Side-chain replacements in an antibody Fv against a Rha family transcriptional regulator

The target was a Rha family transcriptional regulator: MKNPFEKLVEHFGSQNATAAALGVKQGTVSGWVRGVHGMAAEVAMRAEIVTNGEIKARDLRPSIPGHAA

The starting Fv, numbered sequentially along each chain, was: VH: EVQLVESGGGLVQPGGSLRLSCAASGFTISLFPMHWVRQAPGKGLEWLGEIAASESKTDYADSVKGRFTISADTSKNTAYLQMNSLRAEDTAVYYCARLDVTSRYNRRVYWGQGTLVTVSS VL: DIQMTQSPSSLSASVGDRVTITCRASQDIYNELAWYQQKPGKAPKLLIYSASRLQSGVPSRFSGSGSGTDFTLTISSLQPEDFATYYCQQWYTDSWTFGQGTKVEIK

Modelled complex:
Amino acid sequence: MKNPFEKLVEHFGSQNATAAALGVKQGTVSGWVRGVHGMAAEVAMRAEIVTNGEIKARDLRPSIPGHAA
Amino acid sequence: EVQLVESGGGLVQPGGSLRLSCAASGFTISLFPMHWVRQAPGKGLEWLGEIAASESKTDYADSVKGRFTISADTSKNTAYLQMNSLRAEDTAVYYCARLDVTSRYNRRVYWGQGTLVTVSS
Amino acid sequence: DIQMTQSPSSLSASVGDRVTITCRASQDIYNELAWYQQKPGKAPKLLIYSASRLQSGVPSRFSGSGSGTDFTLTISSLQPEDFATYYCQQWYTDSWTFGQGTKVEIK
């Protein structure tokens, strides 16, 4: 299964297109896809709204973090 | 209806300063990145920079880095281009623009009408 | 920076001609290429995005092709309203870059 950030990028067509849709820099989207940084809850909720619910905020922002290392 | 309206252009002497405004309506600029692009008379389009107001981040083309500053006032829904140390080669029509993406199958670009800046003695 | 090299810089053509304009990226930009038309005194008008997708309201005589580094805009049968300057632009990064432009003039 594709991770939810890859699904988000696929929805908009590219990392830059995703950045434009969500109001962030492209580097921020790259960081999400690479797993370097998580998505803020506000941005995750906006992503659900702008995708008309096709991509859920809880999938973009894990509801339960995994065990540390 | 989405609209972008540039203003603040005019005649300025070399070494001078000028601030351009890009008033947005029909959307909230704090939610979308805004771009500045210029076009010298008879020449091509040149990207100048971008602001992502939601992240308080900017980026600039090398040709203007250090001389131009992009900012936004979200209470006025307006982006700004502060131009310092102006040179004759900065003479151009200045546009603001926004890429609008709703899906991979629906993209458009909104442009303002442009504002002319003339740098001359 | 991603440089966009557009050719030719100008061309002369007659109504009804097939016109081809090319654009080369200095690195792989996948399909993230747009084509614009600009008439004097006006802002650029988006014709094609994602290399080959026609913008709503743009006549079907316009088409785009290519991926990676080499891209083409084609006008299958030039009309009087198509005399303008055309620009390619990469959308792969949010630091936009444009080709130098191609002026299409009446022969």

All structures and binding outcomes here were computed, with no laboratory measurement behind them.

The first variant combined H:Val101 to Asn with H:Ser103 to Met in CDR-H3 (H: and L: mark the heavy and light chains, and target residues have no prefix). The valine had rested against Phe12 and Ala17, while the serine only grazed His11 and Phe12. Computed binding fell sharply, and no reliable complex could be modelled. A polar amide probably suited that hydrophobic patch poorly, but the methionine may also have contributed.

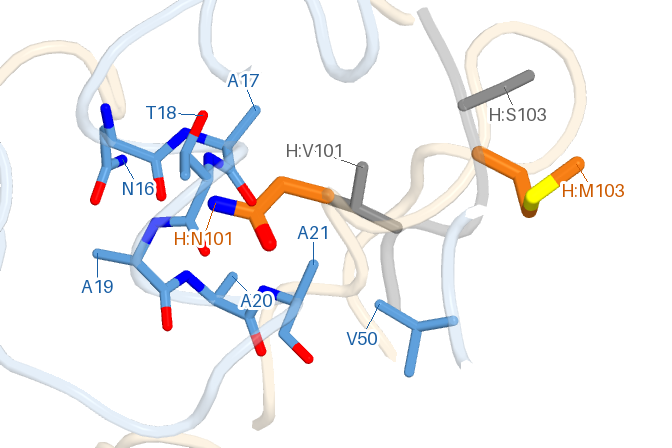
H:Val101 to Asn and H:Ser103 to Met near Ala17, Ala20 and Ala21, with old side chains gray, new ones orange and target residues blue. Only one of the repeated predictions is pictured each time, with dashes for its possible hydrogen bonds; the text counts only contacts that most of the models share.

Next, H:Pro33 to Leu was paired with L:Tyr92 to His. The CDR-H1 proline had touched Ala20 and Gly23, and the backbone of the CDR-L3 tyrosine had hydrogen-bonded to Gln26. Computed binding went up, and this became the parent sequence. Leucine kept the proline's contacts and reached Val24, while histidine preserved the Gln26 bond. Backbone bonds from H:Leu31 to Gly23 and L:Thr93 to Asn16 were lost. Extra hydrophobic packing was a plausible cause of the gain, though neither replacement was tested alone.

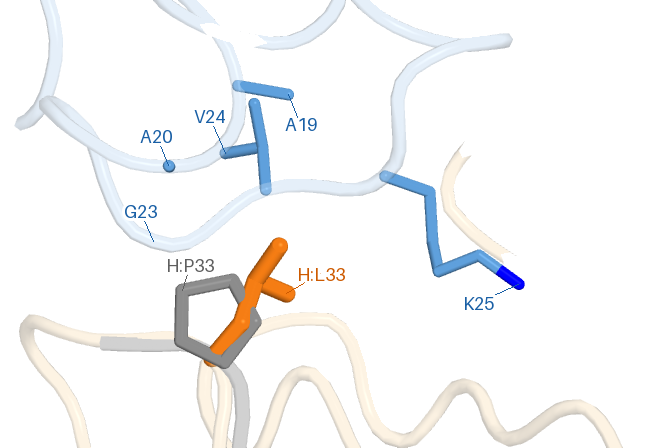
H:Pro33 to Leu beside Ala20, Gly23 and Val24.

In CDR-L3, L:Trp91 to Met came with L:Asp94 to Glu. The tryptophan's backbone had bonded to Asn16, and the aspartate had both touched and hydrogen-bonded to Gln26. Computed binding held level, so neither was kept. Methionine retained the backbone bond, glutamate formed a salt bridge with Lys25, and L:His92 gained a bond to Asn16. However, H:Asp59 lost its own Lys25 bridge and H:Arg104 its backbone bond with His11, perhaps cancelling the gains.

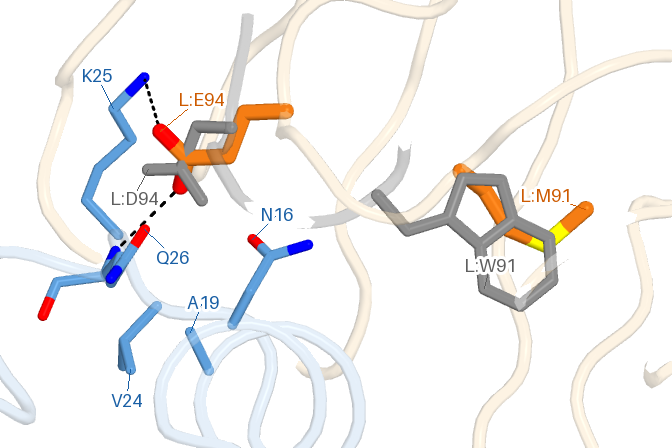
L:Trp91 to Met and L:Asp94 to Glu near Asn16, Lys25 and Gln26.

L:Asp94 to Glu was then tried alone, lengthening the acid that lay against Gln26. There was no real change in computed binding, and the aspartate stayed. Glutamate again bridged to Lys25, but that lysine already had H:Glu50 and H:Asp59 as partners, so another acid may have had little to add.

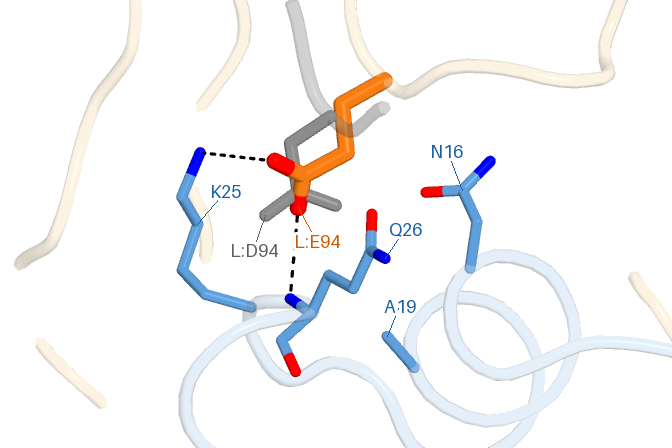
L:Asp94 to Glu beside Lys25 and Gln26.

H:Ala52 to Ser added a hydroxyl to a CDR-H2 residue nestled against Val24 and Lys25. Computed binding was about the same, and alanine was retained. Serine gave up that packing for a hydrogen bond to the Gly23 backbone, apparently an even trade.

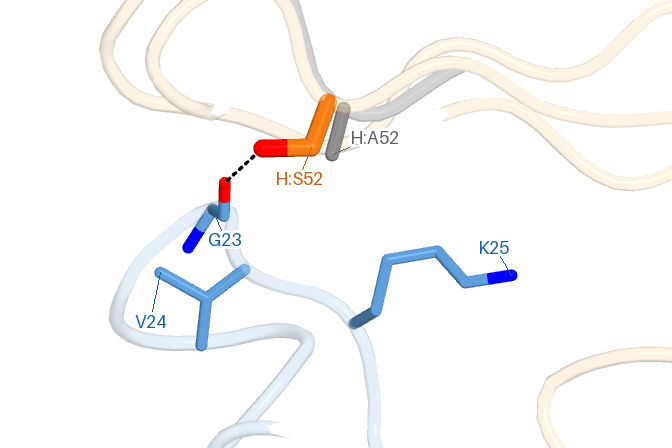
H:Ala52 to Ser near Gly23, Val24 and Lys25.

In the same loop, H:Lys57 to Ser shortened a side chain that had leaned on Lys25. This left computed binding steady and the parent sequence unchanged. Serine still touched Lys25 and also hydrogen-bonded to it, but such a bond may barely repay the cost of displacing water.

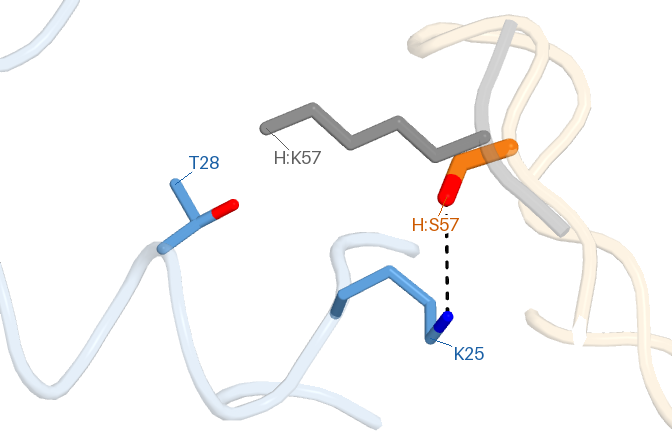
H:Lys57 to Ser with Lys25 and Thr28.

Another variant joined H:Leu33 to Glu with H:Leu99 to Lys. Both leucines had contacted Ala20, and H:Leu33 also covered Gly23 and Val24. Computed binding dropped steeply, and the pair was discarded. No trustworthy bound structure emerged. Burying charges against this nonpolar surface was the likely problem, although the two effects could not be separated.

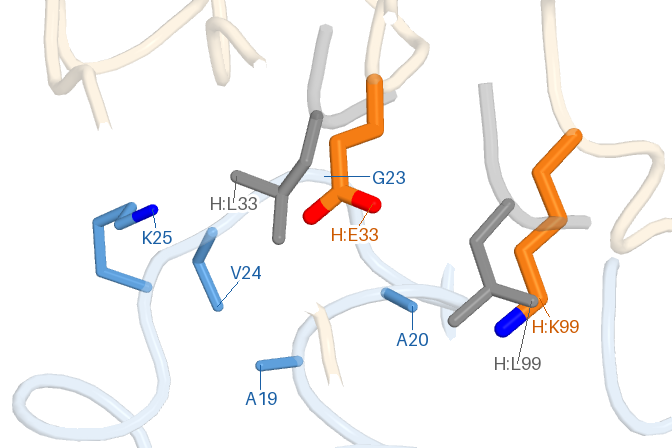
H:Leu33 to Glu and H:Leu99 to Lys around Ala20, Gly23 and Val24.

H:Leu31 to Ile and H:Phe32 to Trp altered neighbours in CDR-H1. The leucine had lain against Arg46, while the phenylalanine only brushed Gly23 and Arg46. Computed binding went down, so the parent sequence stood. Isoleucine still met Arg46 and tryptophan hardly reached the target, but H:Leu33 lost contact with Val24. The branching of isoleucine or the bulk of tryptophan may have shifted the loop.

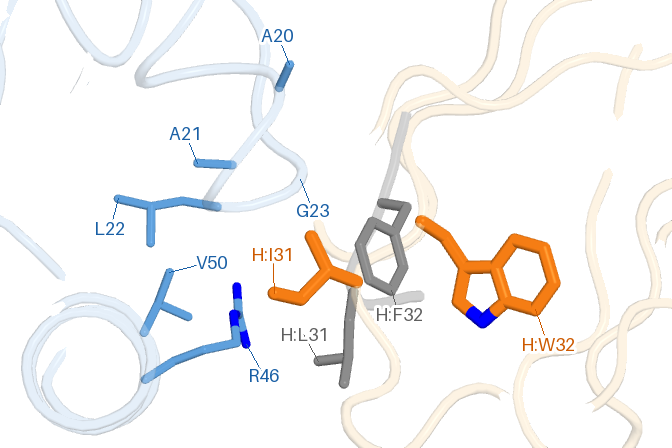
H:Leu31 to Ile and H:Phe32 to Trp near Gly23 and Arg46.

H:Glu55 to Lys reversed a charge in CDR-H2. The glutamate had sat against Val24 and Thr28, hydrogen-bonding to Thr28 and the Lys25 backbone. The result was a large fall in computed binding, and the replacement was dropped. Lysine found no lasting contact, H:Ser54 lost its bond to Gly23, and H:Asp59 lost its salt bridge, although the H:Thr58 backbone gained a bond to Lys25. The new amine could not accept hydrogen bonds as the carboxylate had, and repulsion from Lys25 probably unsettled the loop further.

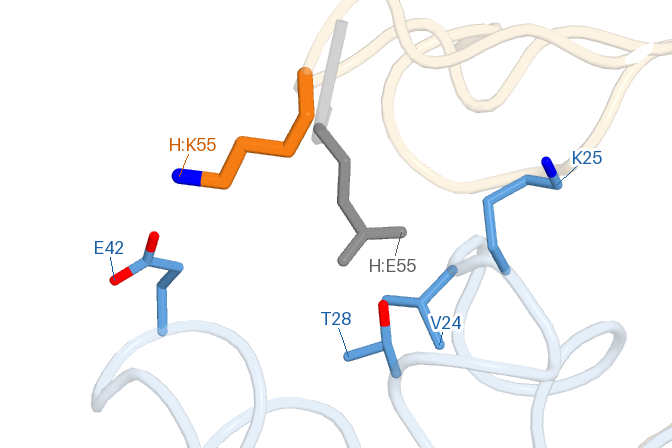
H:Glu55 to Lys beside Val24, Lys25 and Thr28.

H:Arg107 to Tyr replaced a CDR-H3 side chain that had hydrogen-bonded to the Phe12 backbone. Computed binding rose, and the tyrosine entered the parent sequence. It kept that bond and added packing against Ala17, while H:Val101 lost touch with Ala20 and L:Glu32 lost a bond to Ser14. Tyrosine probably helped by supplying both a hydrogen-bonding group and a ring to cover nonpolar surface.

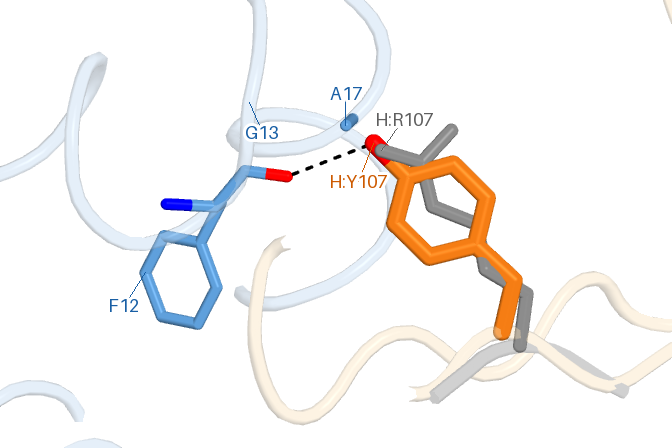
H:Arg107 to Tyr near Phe12, Gly13 and Ala17.

H:Thr58 to Ala trimmed a residue with only glancing contact to Lys25. Computed binding barely moved, and threonine stayed. Alanine was just as peripheral, which probably explained the tolerance, even though H:Glu55 stopped packing against Thr28.

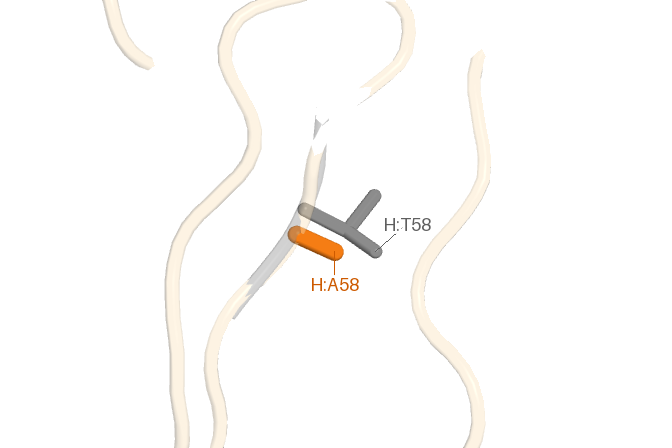
H:Thr58 to Ala, with no target residue close enough to be drawn.

H:Ala52 to Ser returned in the updated parent sequence, where alanine still met Val24 and Lys25. Once more computed binding was flat, and serine was not adopted. It made the same exchange of packing for a bond to the Gly23 backbone.

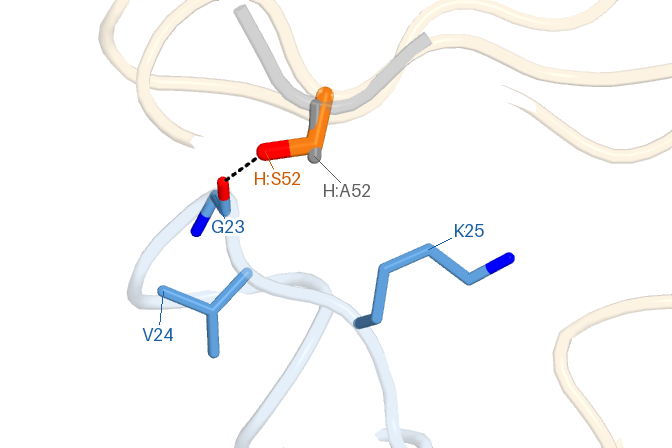
H:Ala52 to Ser alongside Gly23, Val24 and Lys25.

H:Leu31 to Tyr was combined with H:Lys57 to Thr. The leucine had touched Arg46 and bonded to it through its own backbone, and the lysine had rested on Lys25. With computed binding essentially unchanged, neither was carried forward. Tyrosine stayed against Arg46 while its backbone bonded to Gly23 instead, and threonine scarcely reached Lys25. Neither position seemed to need its original side chain.

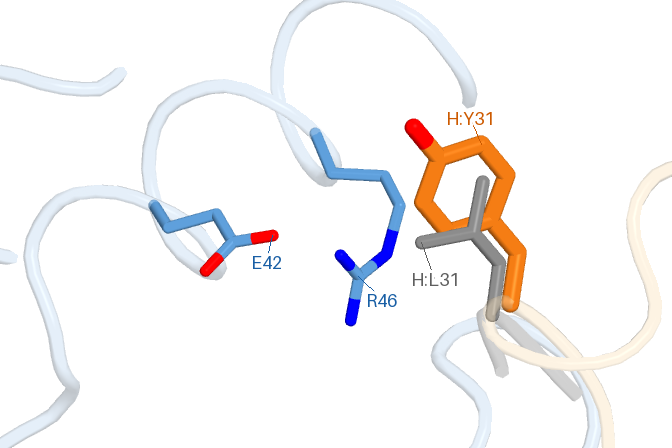
H:Leu31 to Tyr near Glu42 and Arg46.

L:Asp94 to Glu also recurred, the aspartate now hydrogen-bonding with Asn16 and Gln26. Computed binding stayed where it was, as did the parent sequence. Glutamate bridged to Lys25 and engaged Gln26 but lacked the Asn16 bond. Elsewhere H:Leu33 regained Ala20 and H:Arg104 left Gly13. The added salt bridge again seemed to bring no net benefit.

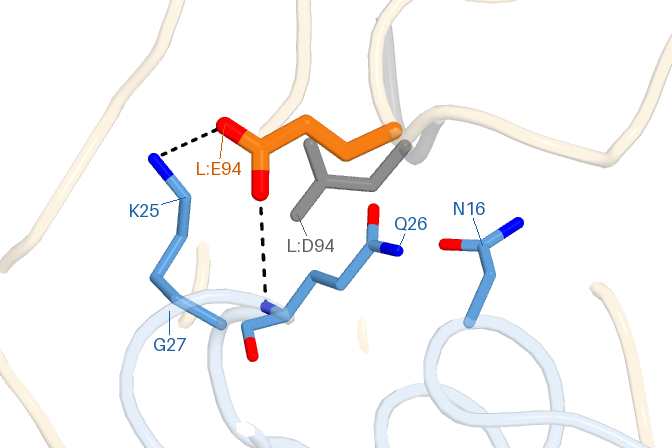
L:Asp94 to Glu among Asn16, Lys25 and Gln26.

H:Ala52 to Thr and H:Val101 to Leu enlarged two interface side chains. The alanine had adjoined Val24 and Lys25, and the valine had fitted against Phe12, Ala17 and Ala21. Computed binding plunged, and the variant was set aside. There was no dependable model of the complex to inspect, but crowding at either site was a reasonable guess.

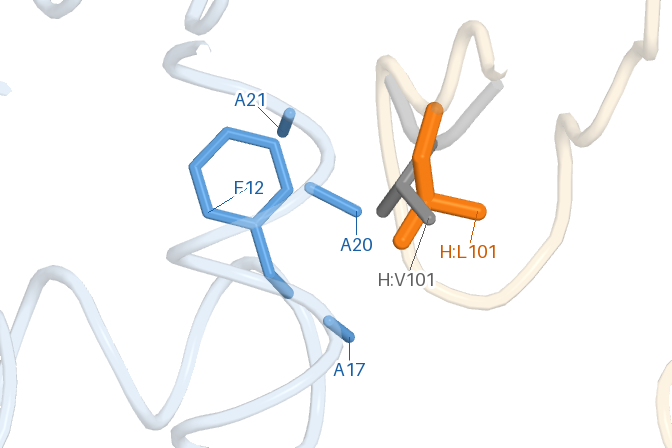
H:Val101 to Leu near Phe12, Ala17 and Ala21.

The best design carried H:Pro33 to Leu, L:Tyr92 to His and H:Arg107 to Tyr. Its computed binding was far above that of the starting Fv, and its interface was predicted with moderate confidence.

Its sequence was: VH: EVQLVESGGGLVQPGGSLRLSCAASGFTISLFLMHWVRQAPGKGLEWLGEIAASESKTDYADSVKGRFTISADTSKNTAYLQMNSLRAEDTAVYYCARLDVTSRYNYRVYWGQGTLVTVSS VL: DIQMTQSPSSLSASVGDRVTITCRASQDIYNELAWYQQKPGKAPKLLIYSASRLQSGVPSRFSGSGSGTDFTLTISSLQPEDFATYYCQQWHTDSWTFGQGTKVEIK

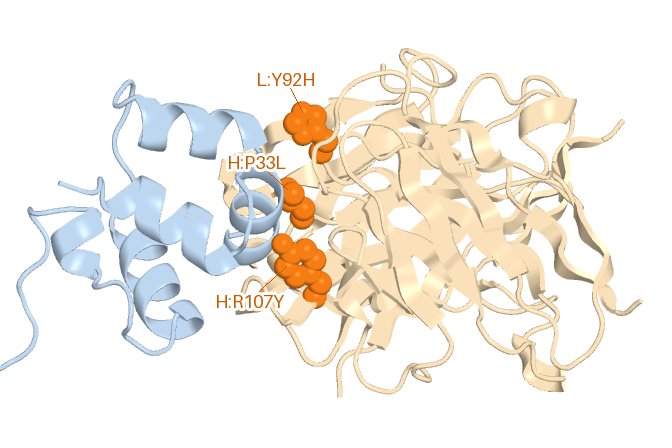
The whole final complex, with the target pale blue, the binder pale orange and side chains that differ from the start as orange spheres.

Overall, the predictions favored well-fitted, uncharged side chains over the nonpolar surface of Phe12, Ala17, Ala20, Ala21 and Val24. These were H:Leu33, H:Leu99, H:Val101 and H:Tyr107, whose pairing of a ring with a hydrogen bond accompanied the only gain traced to a single replacement. Around Lys25 and Thr28 they favored acids, most clearly H:Glu55, with a small alanine or serine at H:52. The salt bridges of H:Glu50 and H:Asp59 and the hydrogen bonds of H:Ser54 and H:Arg104 also supported the modelled interface, though those residues were never varied.

CDR-L3 made its contacts largely through backbone atoms and tolerated replacements, as did H:57 and H:58, but extra polar contacts to Lys25 did not raise computed binding. The predictions argued against a positive charge at H:55. On the weaker evidence of paired replacements, they also argued against charges at H:33 and H:99, isoleucine at H:31 together with tryptophan at H:32, and a polar or larger residue at H:101.